# Mutations in a minibinder designed against a Hyphomicrobium DUF3617 family protein

The starting design was a 94-residue minibinder, modelled against a DUF3617 family protein from Hyphomicrobium, possibly a single domain of it. All structures and outcomes described here came from computational prediction, not measurement, and may not reflect real binding.

Target sequence: MKTVMPRLLRPIPLGLMGAAIMAIETTKPAGAEELPLRRPGLWQLTTVAETIGMKTFETCITQSDSIITGVGQQNCTTSKVLRLGDELYVDVECKTDSGKQKTSTVLTGDFATWYRAMSKMTFDPPEGGISNMGVTVDGKYLGSKCMP

Starting binder sequence: QKTLEEVAKENLREFLKNNINYKGEKADDDKIDKAVDDVISELKKKGILDNIKKYSESFVKDILKDKFKANGFELSEPQLSFLYFILKAILPKQ

Predicted structure:
């Protein structure tokens, strides 16, 4: 059986082309960061919002997670995560049936022993007289066991 | 120590008491308690109380909207988004 592609023969530059392709250097954009993930275990959370006051409770995180909502959803766009000093900034903008929702979050802490997430949700247009809602979540790591 | 179900109920109850009017009026505690119980029961039945990450935000918010509406509470999109944010903060992730 003869080989069908002598004219489309892959000249030995495949090895040279492979080397040239592998020499393409990618550079990380300046100021871009990855979203931090919470260490698995038991966390004490304190939520503060005008709508619910201050609530303290314990929650179990069984896998590392990001606390940012809307990431990866089809109707949402996530900004670069930008570091300014000890703070990380991320915005998530989502299309909704009534317009746009933007959640701007400032993250601090190491997400291994403690963290703080300060979020402001804005709604354009406002709905029911509500243009924004804010919430702060403080986390304190209590240990690797989720049930005492 | 409170269960995560109890914590979720307390947060939903507080939100309704302070931020949601029943058909333009302040709802009484019995209507609020029934609505919260029905919503949490549905979230439990669907497995959302066990792993909210498995479900999209829009899916969870549609359940909240429908179950609250069935109890006479019409929630706006901002109110649904806030409740989802709080539930995601409270409930476990896999």

The binder lay across the target's strands and neighbouring loops, chiefly through helices 1 and 4. In helix 4, F82 rested against target A49, T51, I52, M121 and M133, and F85 against target S119, M121 and V135. Binder P78 and S81 met target F123, while I90 lay on target F57. From helix 1, V7 also reached target F57, F15 covered target T51, I52 and M133, and N19 hydrogen-bonded to the backbone of target T51.

Each round mutated the template, meaning the best design up to that point, and was compared with it.

## Round 1: E77Y+K93N

The E77Y+K93N variant was predicted to leave the binder better able to bind the target. At the start of helix 4, E77 had lain against target T96. Y77 kept that contact and the backbone hydrogen bond to target E127, added packing on target Q101 and F123, and hydrogen-bonded to Q101. An aromatic ring plausibly covered this partly apolar patch better than a carboxylate.

In the binder's C-terminal tail, K93 had formed a salt bridge with target D65 and a backbone hydrogen bond to target T62, but sat near the like charge of target R38. Neutral N93 gave up those interactions, avoided the repulsion and hydrogen-bonded to D65. Neither mutation could be credited alone, and both entered the template.

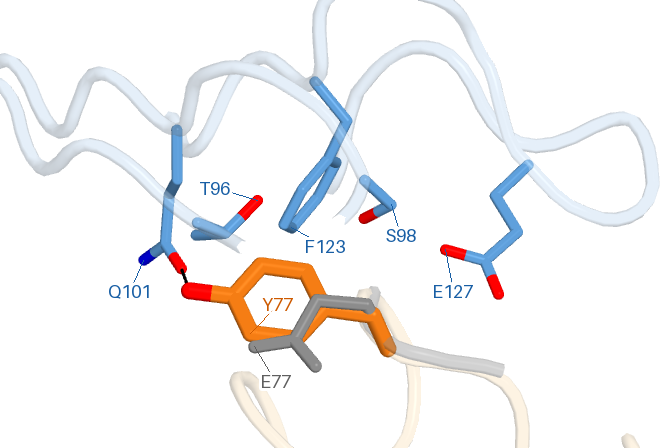
E77Y beside target T96, S98, Q101, F123 and E127, with the old side chain in gray, the new one in orange and target residues in blue. Dashes in these pictures mark polar contacts in a single prediction; only those that persist from model to model count as bonds in the text.

## Round 2: A89Q

For A89Q, the prediction was enhanced binding. A89, in helix 4, had only grazed target R38, L45 and T59. The longer glutamine reached target V137, although binder F85 lost its contact with target S119. Glutamine can lay its methylene groups against a hydrophobic residue while keeping a polar tip, so it may have filled space that alanine left open. A89Q was carried forward.

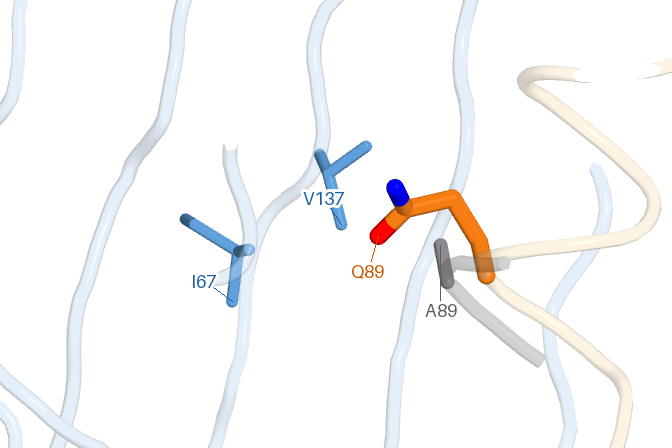
A89Q with target I67 and V137.

## Round 3: S76V

The S76V variant was a stronger predicted binder than the template. S76, in the loop preceding helix 4, had touched target E127, and valine extended that contact to target G128. Binder Y77 lost its backbone hydrogen bond to E127. The branched, apolar side chain may have fitted this target loop closely enough to outweigh the loss. S76V joined the template.

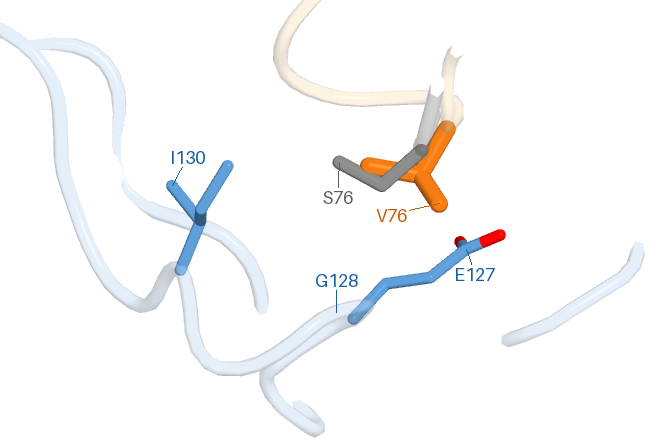
S76V with target E127, G128 and I130.

## Round 4: Q1H

With Q1H, modelled target engagement was comparable to that of the template. The N-terminal Q1 had hydrogen-bonded to target E58 in the starting design but held no stable contact in the template. Histidine merely brushed E58, and binder K88 lost its packing on target T69. A loosely held terminus probably offered little leverage, and Q1 was retained.

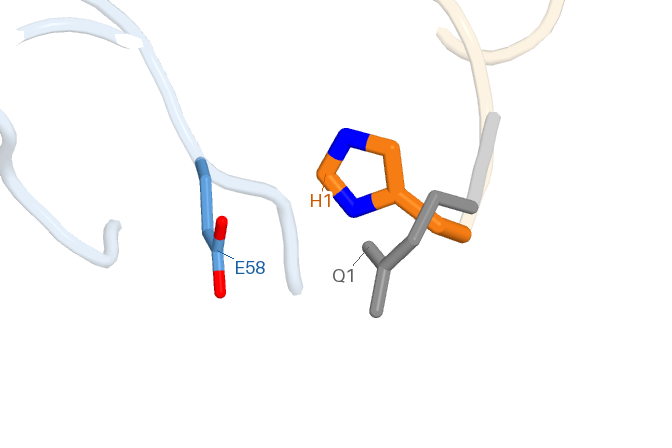
Q1H with target E58.

## Round 5: V7I+Y77H

The V7I+Y77H variant was expected to bind about as well as the template. In helix 1, isoleucine lay on target F57 as valine had. H77 preserved the packing of tyrosine on target T96, Q101 and F123 but not its hydrogen bond to Q101, and binder Q94 lost contact with target T62. Both mutations conserved the general character of the side chain, which may explain the similar result. Neither was adopted.

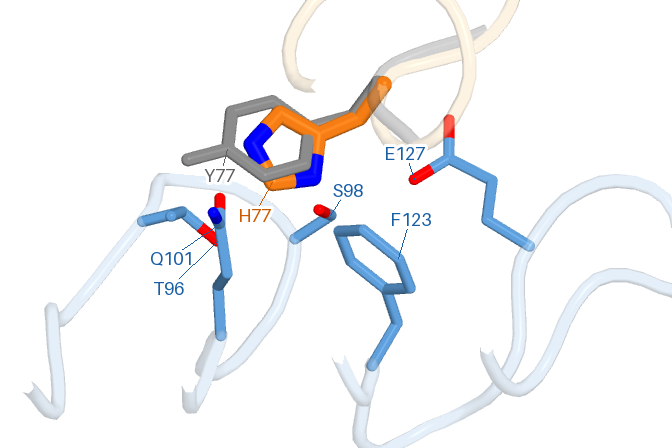
Y77H with target T96, S98, Q101, F123 and E127.

## Round 6: V7I

Tested alone, V7I had no appreciable predicted effect on binding. The extra carbon found no partner beyond target F57, and the contact between binder Q94 and target T62 again disappeared. Either branched aliphatic residue appeared sufficient to cover this aromatic ring. The template kept V7.

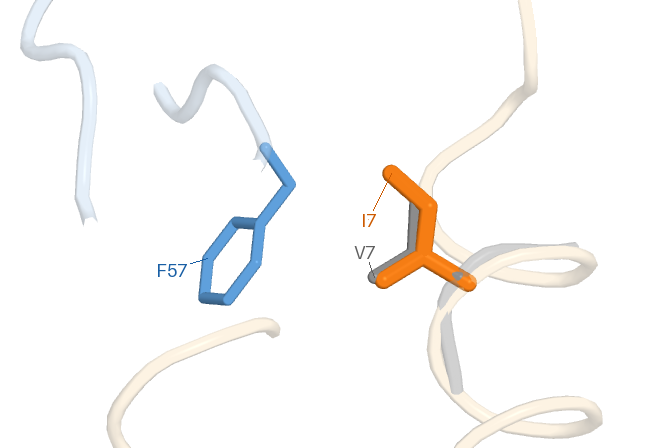
V7I with target F57.

## Round 7: S58K

The S58K variant was essentially no different from the template in predicted binding. S58, in helix 3, had no lasting contact with the target. Lysine came within marginal reach of target D97 but formed no salt bridge, so the opposite charges probably contributed little. Elsewhere, binder N11 gained packing on target K55 and binder Q94 left target T62. The mutation was not kept.

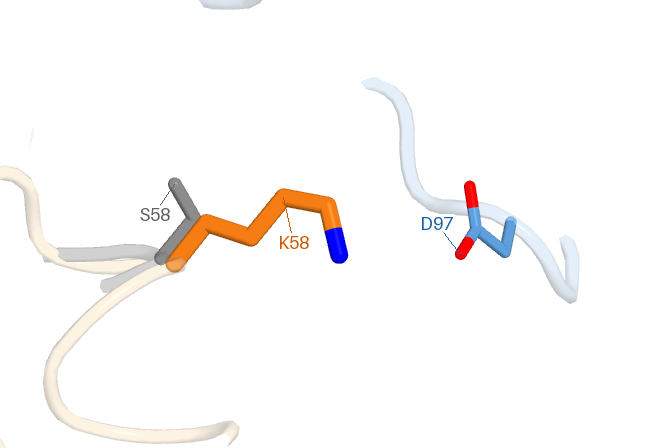
S58K with target D97.

## Round 8: E10D

The computed effect of E10D on target engagement was negligible. E10, in helix 1, made no persistent target contact, and the shorter aspartate only skimmed target K55. Binder N11 gained contact with that lysine and binder F82 with target V135, while binder K88 lost target T69. Exchanging one acid for another at the margin of the interface apparently mattered little, and E10 stayed.

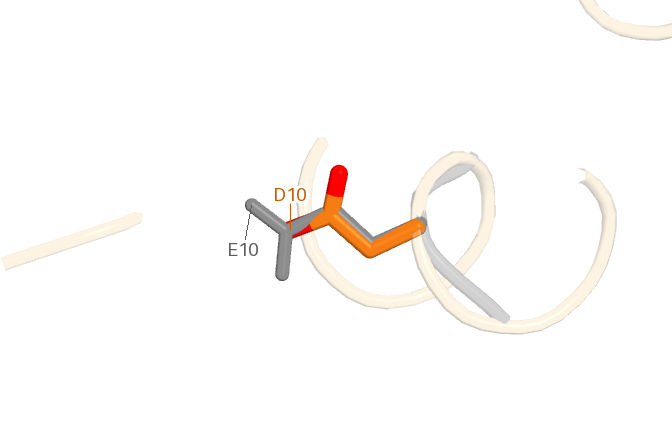
E10D, with no target residue close enough to be drawn.

## Round 9: N93D

N93D was predicted to leave the binder about as able to bind as before. In the template, N93 was by now only loosely associated with target R38, Q63 and D65. Aspartate was similarly loose beside target C60, T62 and Q63, and made no salt bridge with R38. This tail position seemed too weakly engaged for the added charge to matter. N93 was retained.

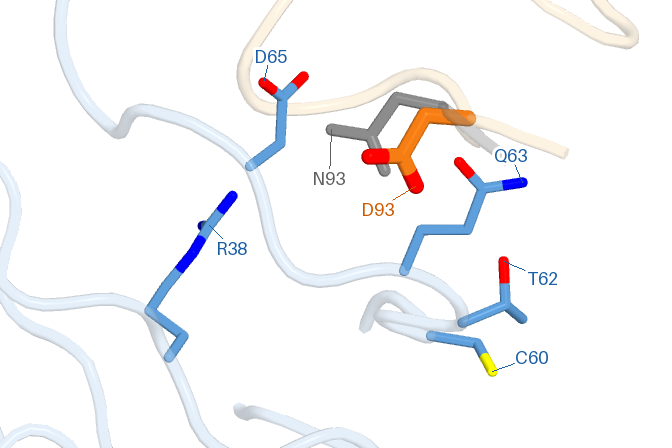
N93D with target R38, C60, T62, Q63 and D65.

## Round 10: F82Y

For F82Y, the prediction was greatly reduced binding. F82, in the middle of helix 4, had packed against target A49, T51, I52 and M133. Tyrosine kept I52 and M133 and reached target V135, but lost A49 and T51. Helix 1 was also affected: binder E14 lost target I52, F15 lost target T51, and N19 lost its hydrogen bond to the T51 backbone.

New contacts from binder N11, K61 and I86 to target F57, Q101 and T47, respectively, did not compensate. The added hydroxyl probably found too little room in this largely hydrophobic site and shifted the interface. F82Y was discarded.

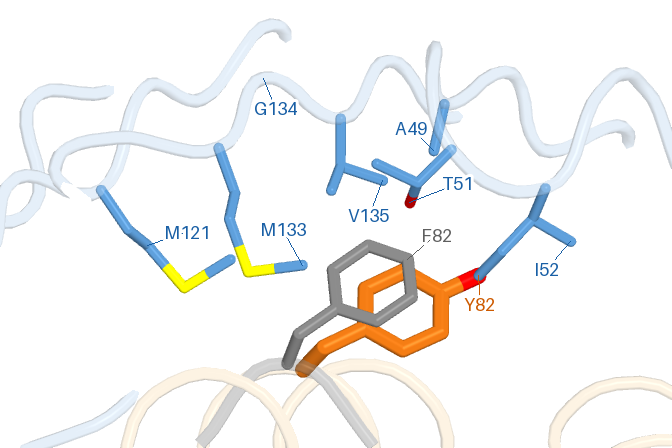
F82Y with target A49, T51, I52, M121, M133, G134 and V135.

## Round 11: S81T

The S81T variant matched the template closely in predicted binding. S81, in helix 4, had touched target F123 and hydrogen-bonded to target Q101. Threonine kept only the F123 contact, suggesting that the hydrogen bond was dispensable or that the added methyl group offset its loss. Binder N11 gained target K55, and binder Q94 lost target T62. The template was unchanged.

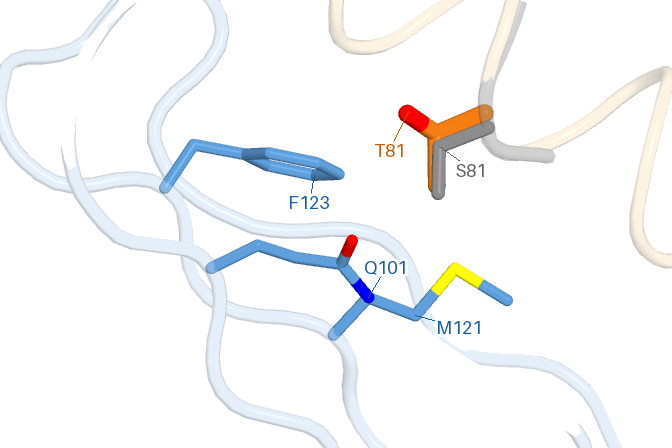
S81T with target Q101, M121 and F123.

## Round 12: K53R

With K53R, modelled target engagement stayed near the template's level. The loop residue K53 had scarcely reached target D65. Arginine packed against it and formed a salt bridge, but also approached the positive charge of target R38. Binder F82 gained target V135, whereas binder E57 lost its hydrogen bond to target Q73, and binder K88 and Q94 lost target T69 and T62. The gains and losses may have cancelled, and K53R was not taken forward.

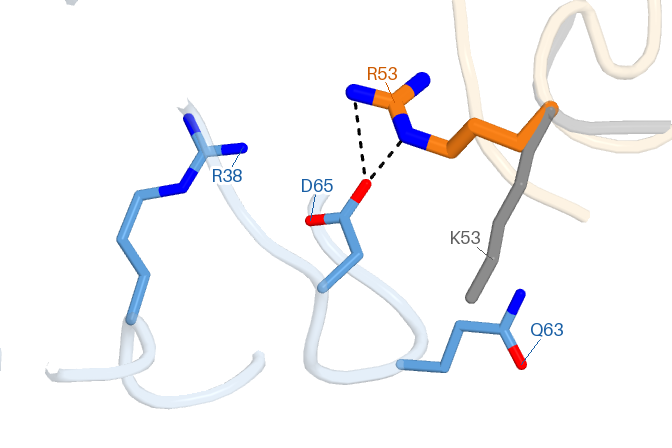
K53R with target R38, Q63 and D65.

## Round 13: N11F

The N11F variant was expected to be less able to bind the target. N11, in helix 1, had been in slight contact with target T47, I52 and K55. Phenylalanine packed against these and target F57, and binder Q1 hydrogen-bonded to target E58. In helix 4, however, I86 lost target I52, and both F85 and Q89 lost target V137. The bulky ring may have gained its contacts by displacing helix 4. The template kept N11.

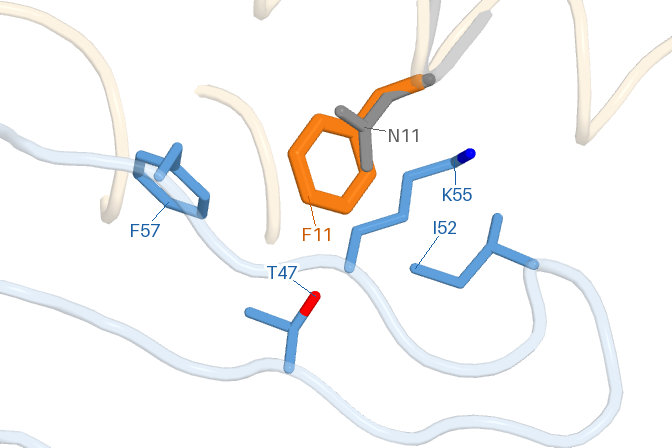
N11F with target T47, I52, K55 and F57.

## Round 14: Q1H+E10D

Combining mutations as Q1H+E10D made little difference to predicted binding. Neither original residue had a firm target contact. H1 acquired none, and D10 again only grazed target K55, while binder K88 and Q94 lost target T69 and T62. The result agreed with the single mutations at these peripheral positions, and the pair was set aside.

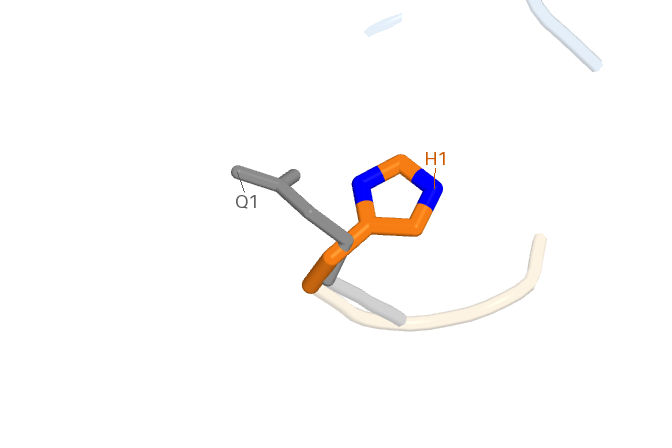
Q1H, with no target residue near enough to be shown.

## Round 15: F82W

The F82W variant was a far weaker predicted binder than the template. Tryptophan retained the packing of phenylalanine on target A49, I52 and M133 but, like tyrosine, lost target T51. Binder E14 also lost its salt bridge with target K55, and binder I86 and Q89 lost target I52 and V137. Both larger aromatics thus disturbed neighbouring contacts, suggesting a site closely matched to phenylalanine. F82 was retained.

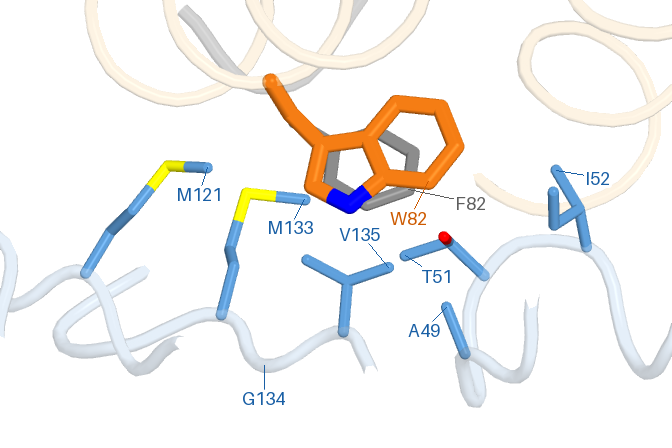
F82W with target A49, T51, I52, M121, M133, G134 and V135.

## Round 16: S81P

S81P sharply reduced modelled target engagement. Serine had contacted target Q101 and F123, but the proline variant could not be placed reliably on the target, so its contacts could not be interpreted. Threonine had been tolerated without the Q101 hydrogen bond, making the backbone the likelier cause: proline lacks an amide hydrogen and could have distorted helix 4 immediately before F82. The mutation was discarded.

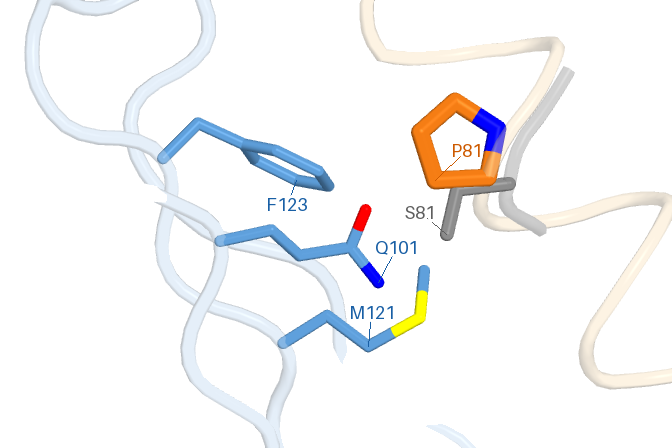
S81P with target Q101, M121 and F123.

## Round 17: I90L

I90L was predicted to leave the binder less able to bind. Near the end of helix 4, leucine preserved both the packing of isoleucine on target F57 and the backbone hydrogen bond to target T59, so the residue's own contacts did not explain the decline. The adjacent binder Q89 lost target V137 and made a backbone hydrogen bond to target R38, possibly because the different branching repositioned the helix end. I90 remained in the template.

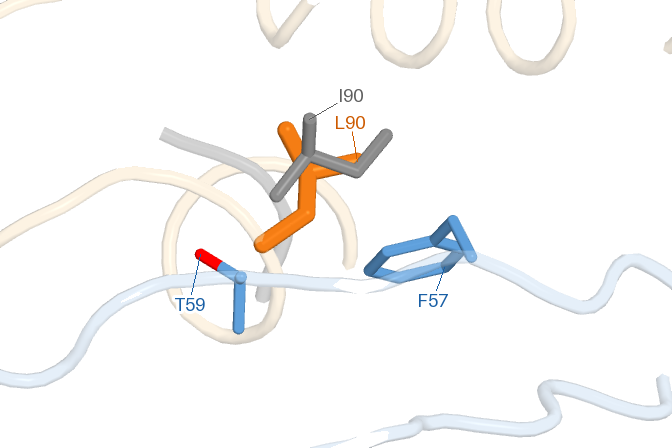
I90L with target F57 and T59.

## Round 18: Y77H

For Y77H alone, the prediction was essentially unchanged binding. Histidine still lay against target T96 and F123, but lost both the packing and the hydrogen bond that tyrosine made with target Q101. Binder N11 gained target K55, and binder Q94 lost target T62. As in round 5, a ring covering T96 and F123 appeared sufficient. Y77 was kept.

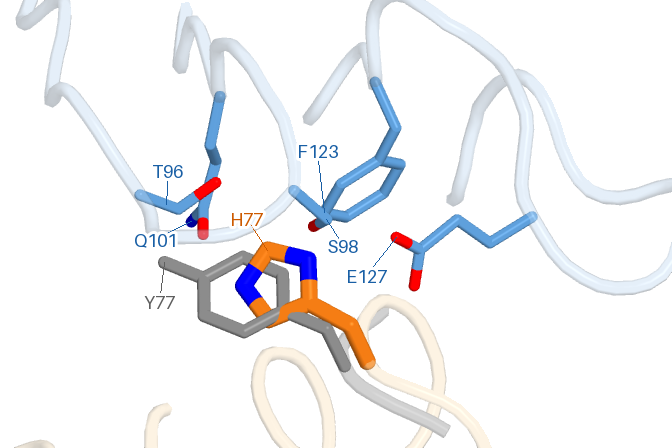
Y77H with target T96, S98, Q101, F123 and E127.

## The best design and what the predictions favored

The best design was S76V+E77Y+A89Q+K93N, established in round 3. It was predicted to bind far better than the starting design, and its interface was modelled with confidence.

Final binder sequence: QKTLEEVAKENLREFLKNNINYKGEKADDDKIDKAVDDVISELKKKGILDNIKKYSESFVKDILKDKFKANGFELVYPQLSFLYFILKQILPNQ

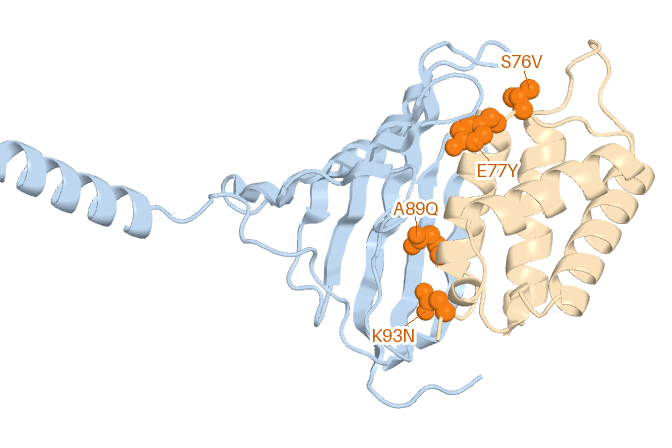
The whole final complex, with the target in pale blue, the binder in pale orange and the side chains that differ from the start as orange spheres.

The predictions favored an interface carried by binder helix 4 and supported by helix 1. At its centre, position 82 called for phenylalanine against target A49, T51, I52 and M133. Binder F15, F85 and I86 extended this hydrophobic surface, although they were never varied.

Toward the start of helix 4, the preferred residues were valine at 76 against the target E127–G128 loop, a tyrosine or histidine ring at 77 over target T96 and F123, and a small serine or threonine at 81. At the other end, glutamine was favored at 89, where in the final model it packed on target V137 and hydrogen-bonded to the backbone of target I67. Isoleucine was preferred at 90 against target F57, which also accepted valine or isoleucine from binder position 7.

The substitutions tried at binder positions 1, 10, 53 and 58, and aspartate in place of asparagine at 93, offered no predicted gain, even when a salt bridge formed. The predictions argued against larger aromatics at 82, proline at 81, a bulky ring at 11 and leucine at 90. Overall, they favored added packing near the ends of helix 4 that left its central fit undisturbed.